A phenylalanine on a loop, with a cluster of acidic residues nearby, distinguished the binding site on the target, a DUF3786 domain-containing protein from Gammaproteobacteria. All structures and binding outcomes described here were computed, and none was measured.

Target sequence: MIEPNYIEIGTKEFSFTILNINPQKNLLPLTININGLSFGTLDSPTYMPSFIGDLKALVQGPFHKNYNLTIENFLENLCINQELIEHYRLTLEETFDDFSKIGVRNQESIFFLFKLHKNPFFIYPNLSEEIIYAEHVPINSVESALSELIKYVATLP

Starting 63-residue minibinder: LNKRHVPVSDLDPERDAPLLDFLEREEREYERRHLARIARTLRERGPGAAAVLVRAYRRFFGR

Predicted complex (target, then binder):
Amino acid sequence: MIEPNYIEIGTKEFSFTILNINPQKNLLPLTININGLSFGTLDSPTYMPSFIGDLKALVQGPFHKNYNLTIENFLENLCINQELIEHYRLTLEETFDDFSKIGVRNQESIFFLFKLHKNPFFIYPNLSEEIIYAEHVPINSVESALSELIKYVATLP
Amino acid sequence: LNKRHVPVSDLDPERDAPLLDFLEREEREYERRHLARIARTLRERGPGAAAVLVRAYRRFFGR
């Protein structure tokens, strides 16, 4: 069997899986792994400046209003707080358009919500269209993974 | 109950309206953008984008 050309960047809590076949600096197939769940697709390349830019904005964004967020109250707060939803809607890049996405940080963590749309354009064998996926990860895990991703992209043609 | 992975059916239409309205709005926006993406891909790639386009055709034009 031919060995797959995958690269993993990050930690078990937060990582990127990259398909390393003729990689291009600006166009790279990649998924995000959050606590063992994979979001995004390797079937189409992601425009890396947009993807990296949105994650940087999330990591560097304001968090003082979110000091009381916990994983236990994150969904409850989203259920009742339209301002939280509107302010923290996460886009990332066109290759993530099969998901509704929210990203919110406090001082220590980033909280993610992903919901797979009905009739997705790509195939996601390990996700359900009927489930709202809420996860949180240490801010340092996201910062570290993003720093490594930026270094990797810088080596590409 | 695991508050991290929640079935959409467990949400109450009145109590949880802000989140439900967001998800419904995102679905409508996605459908609109998805049709535009399909049209662009058909124009630019033709038959050579077969796997992606066949799947998209069945989902959006076969309804």

The binder's strand paired with target I132 and A134. Its first helix ran from target C79 and I85 past R89 toward the acidic E94, D97 and D98, and both helices met the loop phenylalanine, F121. All mutations were made in the binder, and each variant was built on and compared with the running best.

A17L/Y30K was predicted to be neutral. Position 17 only grazed target C79 with either side chain. The lysine gave up the tyrosine's contacts with target D97, D98 and F121, but still lay against H117 and hydrogen bonded to the loop backbone, which may have compensated.

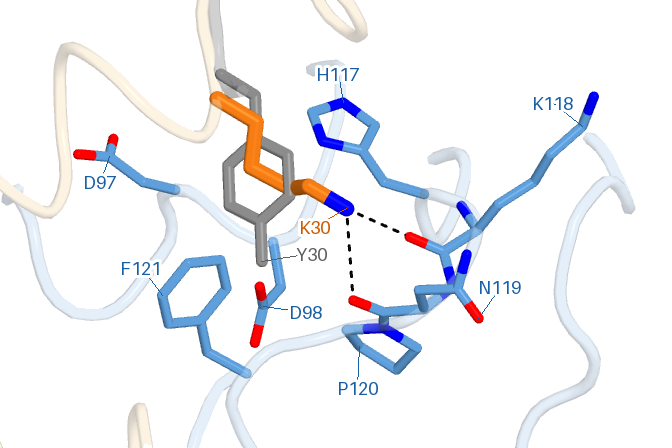
Y30K is shown with the old side chain gray, the new one orange, and target residues including D98, H117 and N119 blue. In every panel, a dashed line is a polar contact in that particular model; the text counts only contacts that most of the models share.

With V8Y/R33Y, predicted affinity decreased. Y8 kept the valine's contacts and added packing against target E130. Y33 exchanged a salt bridge to target D97 for a hydrogen bond to E94, and binder A56 left target F121. Neither mutation could be blamed individually.

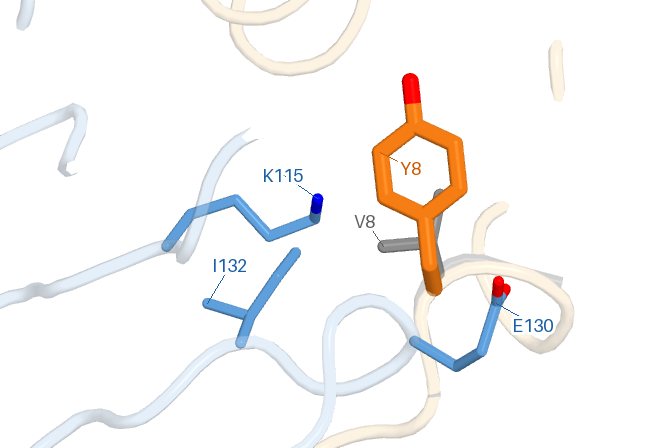
V8Y is shown beside target K115, E130 and I132.

R33H/I38V left the modelled interface about as favorable as before. Replacing the arginine removed both an attraction to target D97 and a repulsion from R89, effects that may have offset each other. V38 newly reached target F121.

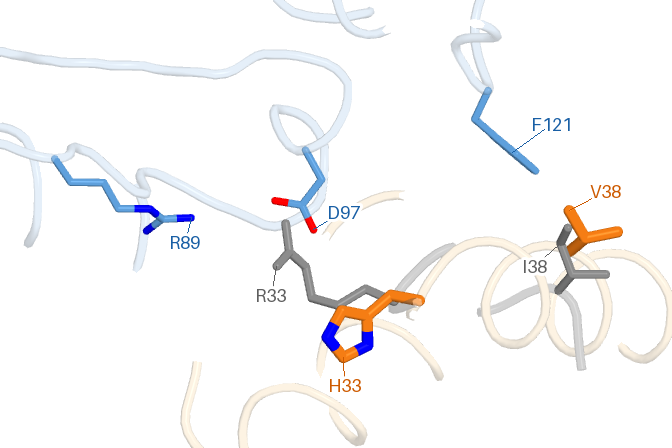
R33H/I38V is shown with target R89, D97 and F121.

Predicted affinity hardly moved with R25K/R55G. Neither helical position engaged the target consistently, before or after mutation.

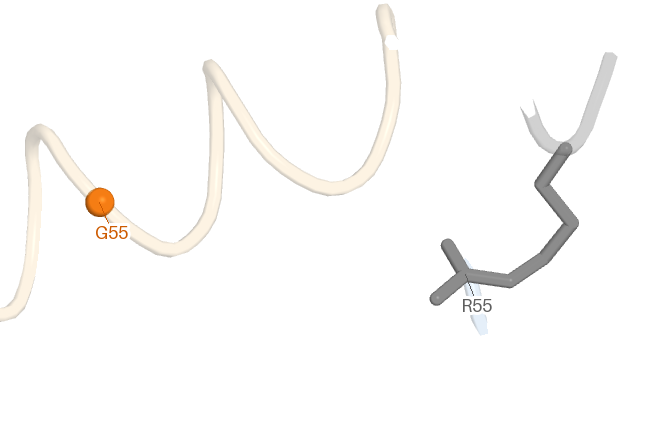
R55G is shown with the old binder overlaid on the new pose and no target residue nearby.

F60V, in the second helix, was predicted to be neutral. The valine rested against target N119, which the phenylalanine had only brushed, while binder Y30 lost its packing against target D98.

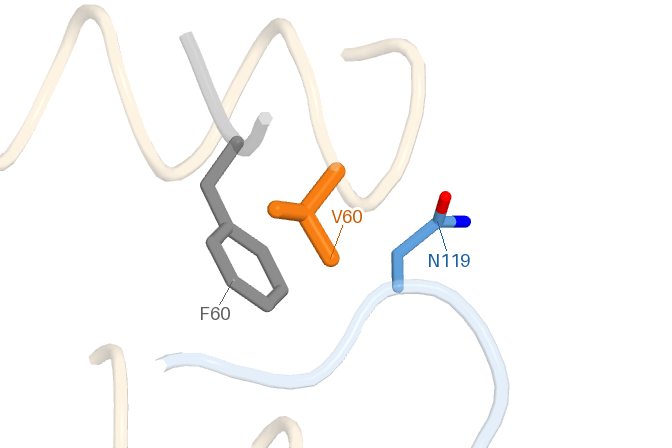
F60V is shown next to target N119.

R4K/R33I made little difference to predicted stability. K4 preserved the backbone pairing with target A134 and traded packing against I71 for a salt bridge to E135. I33 dropped both the favorable and the unfavorable charge interaction of the arginine.

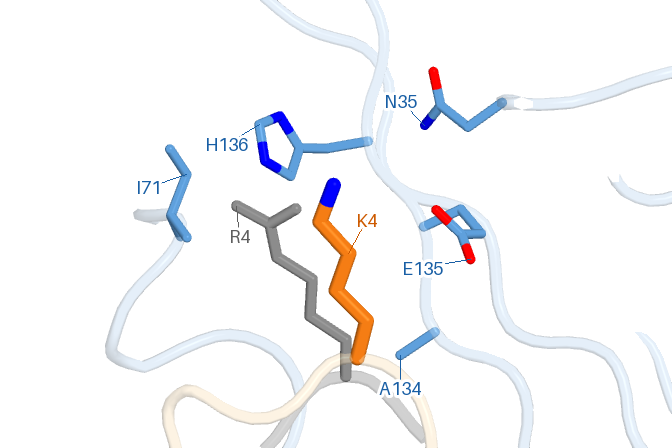
R4K is shown among target residues including I71, A134 and E135.

With F22I/E27D, the modelled interface deteriorated. F22 had spanned target I85, R89, S100 and I102, whereas isoleucine reached only I85. D27 still engaged target H117 and the K118 backbone, so the lost aromatic packing seemed the likelier cause, although it was not tested separately.

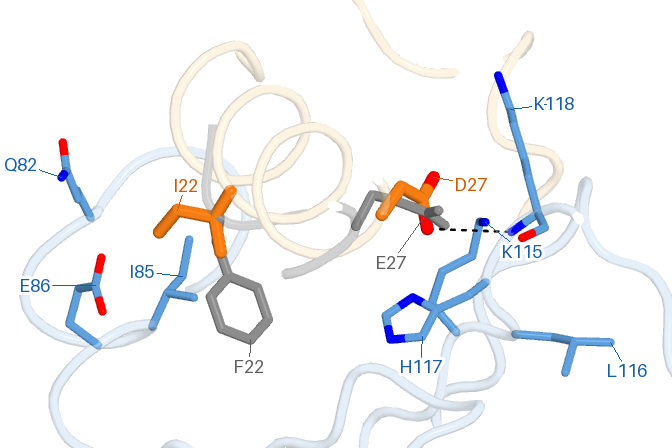
F22I/E27D is shown with target residues including I85, H117 and K118.

H34F, in the first helix, left predicted affinity essentially unchanged. The phenyl ring lay against target F121 as the histidine had, and found no additional partner. Binder Y30 and R37 lost their packing against target D98 and E94, respectively. The starting design remained the running best.

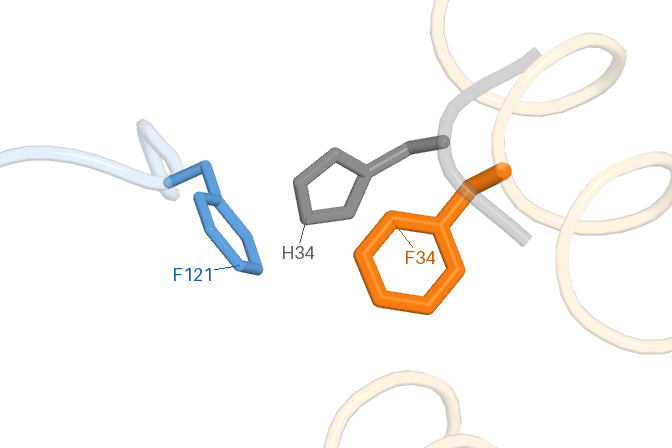
H34F is shown against target F121.

Y30Q was predicted to stabilize the complex and became the running best. Glutamine settled against target H117 and F121, without the tyrosine's hydrogen bonds in this model. A smaller polar side chain may have fitted better between the target's acidic and F121 loops, though binder N2 and R4 also gained hydrogen bonds far away.

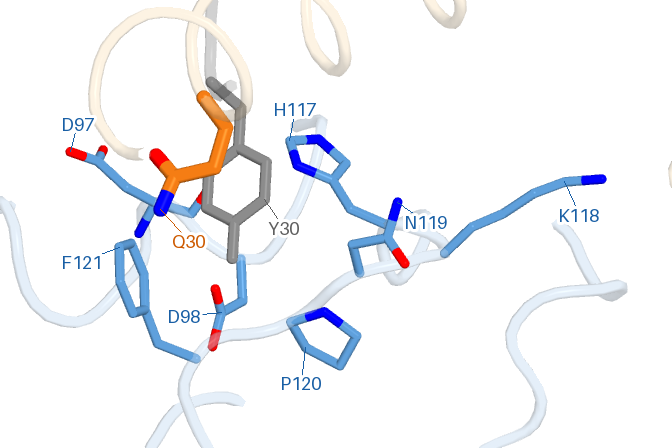
Y30Q is shown with target residues including D98, H117 and F121.

H34F, now on the Y30Q background, was predicted to be beneficial and was carried forward. The histidine had touched only target F121, whereas the phenylalanine contacted both F121 and F122, a pair of nonpolar rings suited to a hydrophobic partner. The same mutation had been neutral alongside Y30, suggesting that the residue one helical turn away influenced how the ring could sit.

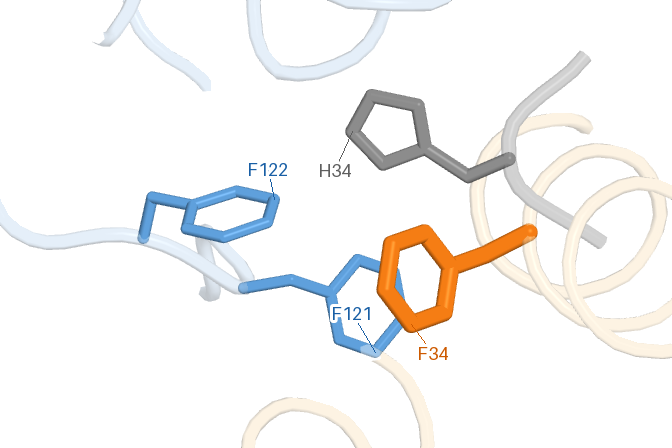
H34F is shown with target F121 and F122, with the old binder overlaid on the new pose.

F34Y was predicted to be deleterious. Tyrosine retained the contact with target F121 but not with F122, and binder A56 also lost F122. The added hydroxyl may have been poorly accommodated in this nonpolar cluster.

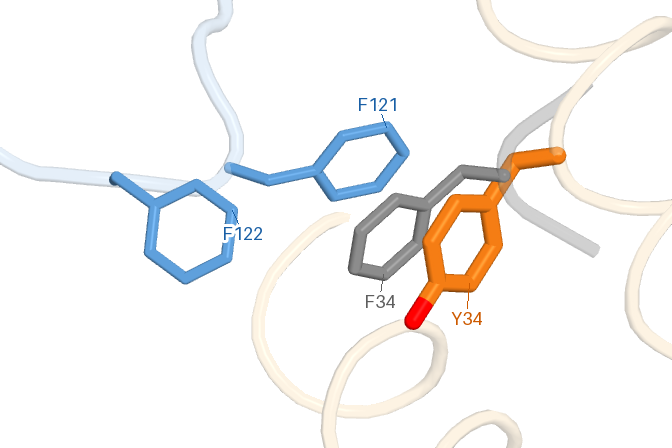
F34Y is shown beside target F121 and F122.

N2S, in the N-terminal loop, had no appreciable effect on predicted affinity. The asparagine had made only glancing contacts, while the serine met target I71 and formed a backbone hydrogen bond with H136. These additions at the edge of the site apparently counted for little.

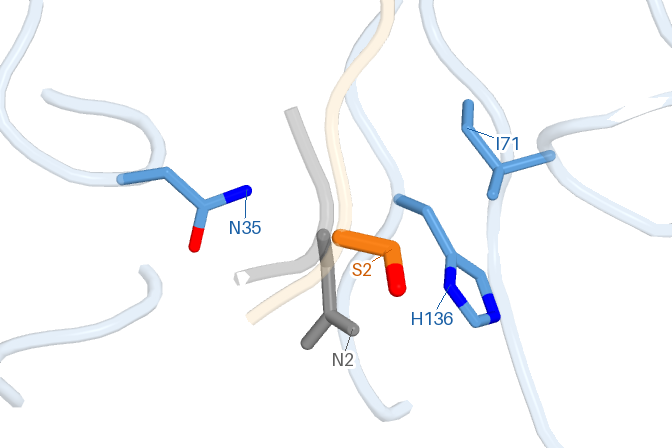
N2S is shown with target N35, I71 and H136.

Q30W was predicted to destabilize the complex severely. In the running best, the glutamine hydrogen bonded to target D98, H117 and the N119 backbone. Tryptophan kept the bond to D98 and added contacts with D97, but lost the other two bonds. Binder F34 also parted from target F122, and binder R37 from target S44 and T95, suggesting that the bulky indole displaced this stretch of the helix.

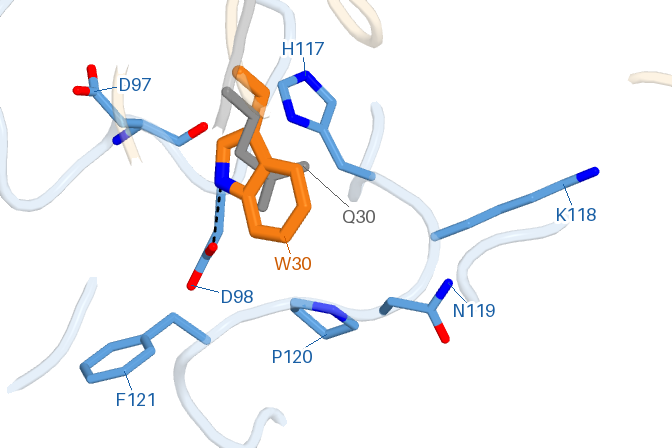
Q30W is shown among target residues including D97, D98, H117 and F121.

After E31F, predicted affinity decreased. The glutamate had skimmed target F121, but the phenylalanine found no lasting contact. The cost may have been indirect, since binder Q30 lost its hydrogen bond to target N119 and binder F34 no longer reached target F122.

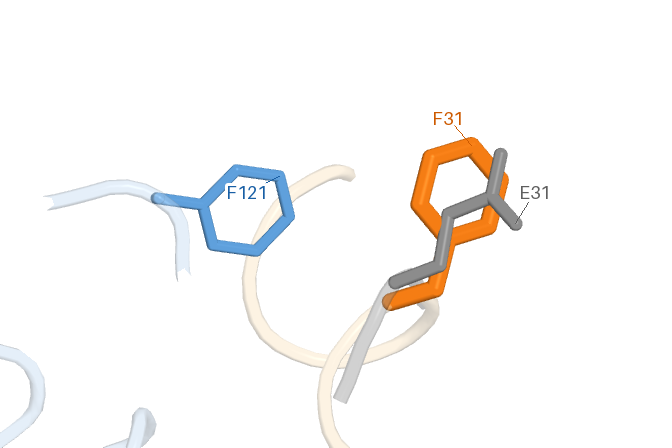
E31F is shown near target F121.

With E26K, the modelled interface deteriorated sharply. The glutamate, in the first helix, had formed a salt bridge with target R89, whereas the lysine kept only the packing against S100. Reversing the charge beside an arginine probably accounted for much of the loss, although binder F34 again separated from target F122.

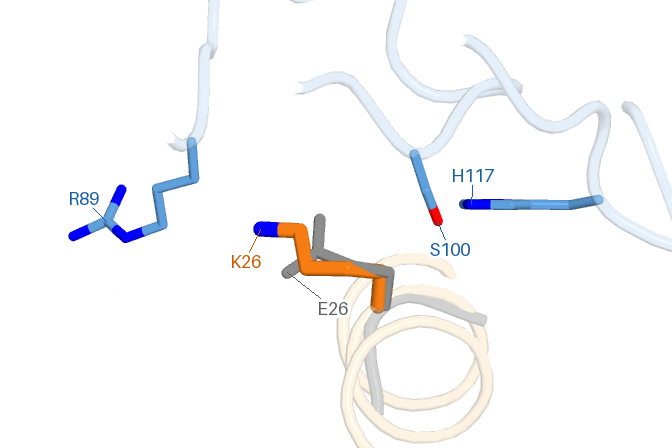
E26K is shown with target R89, S100 and H117.

N2R was predicted to be neutral. The arginine made no persistent contact where the asparagine had lightly touched target N35 and the strand around H136. As with serine, the side chain at this position seemed to matter little.

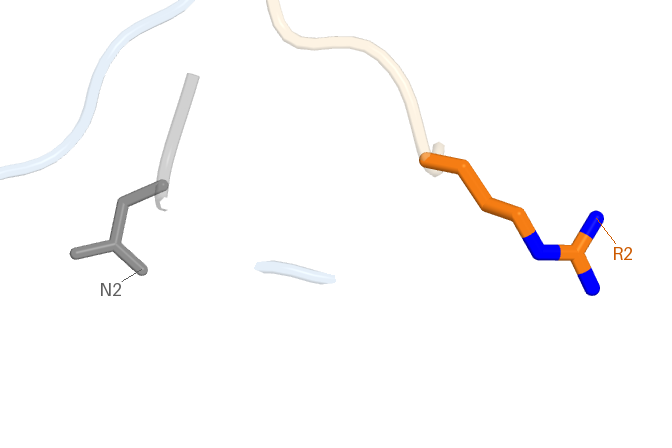
N2R is shown with the old binder overlaid on the new pose and no target residue close enough to draw.

L23V neither improved nor worsened the modelled interface noticeably. The shorter side chain stayed against target K115 but fell short of I132, and binder L11 lost I132 as well. The contacts did not explain why this reduced packing was tolerated.

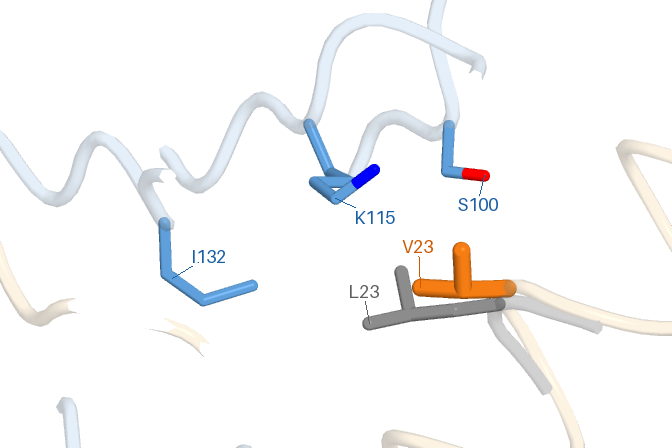
L23V is shown with target S100, K115 and I132.

With Q30N/F60V, predicted affinity increased, and both mutations were kept. Asparagine preserved the hydrogen bond to target D98 and the packing against H117 and F121, while giving up the bonds to H117 and N119. Position 60 contacted target F121 with either side chain. No new contact explained the gain, though smaller residues may have eased the fit around the loop. F60V alone had been neutral, but on a different background, so neither mutation could be credited separately.

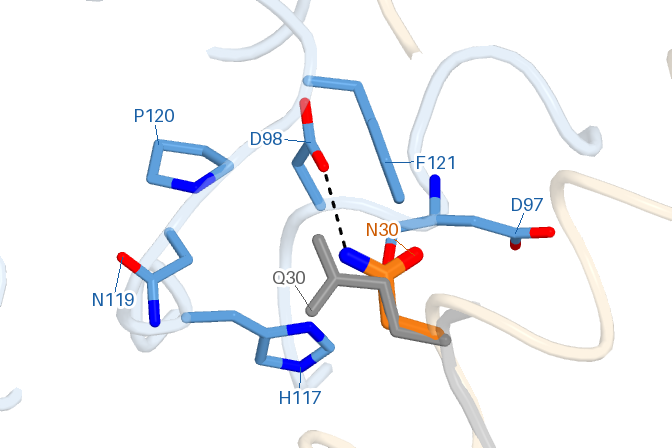
Q30N is shown among target residues including D98, H117, N119 and F121.

This variant was the best overall. It differed from the starting design by Y30N/H34F/F60V, its predicted affinity was much higher, and its interface was modelled with confidence.

Final sequence: LNKRHVPVSDLDPERDAPLLDFLEREERENERRFLARIARTLRERGPGAAAVLVRAYRRVFGR

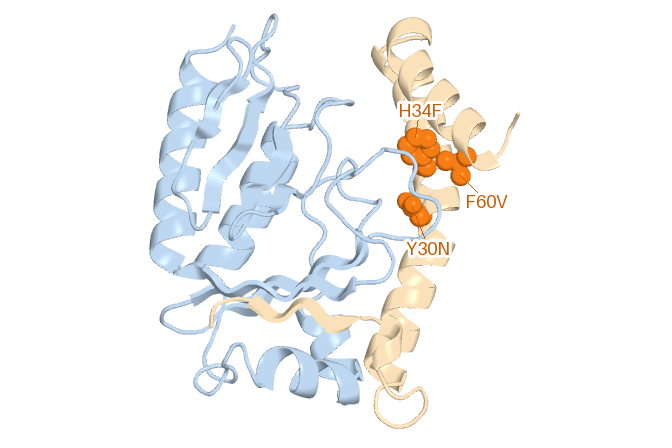
The final complex is shown with the target pale blue, the binder pale orange, and the side chains of Y30N/H34F/F60V as orange spheres.

Taken together, the predictions favored a binder that surrounded target F121 and F122 with nonpolar side chains. Binder F34 and A56 reached both rings, and Y57, V60 and F61 added packing against F121. Phenylalanine was preferred to histidine or tyrosine at position 34 once position 30 held glutamine. Position 30 itself was best served by a compact amide, glutamine or asparagine, able to hydrogen bond to target D98 while lying against H117 and F121. Earlier in the helix, the models favored an acidic residue at position 26 opposite target R89, and probably an aromatic ring at position 22 across target I85 and I102. Backbone pairing of binder residues 4, 6 and 8 with target A134, I132 and E130 held the other side of the site, while binder positions 2, 17, 23, 25 and 55 tolerated the replacements tried. The clearest things to avoid were a positive charge at position 26 and tryptophan at position 30, followed by tyrosine at 34, phenylalanine at 31, and the pairs V8Y/R33Y and F22I/E27D.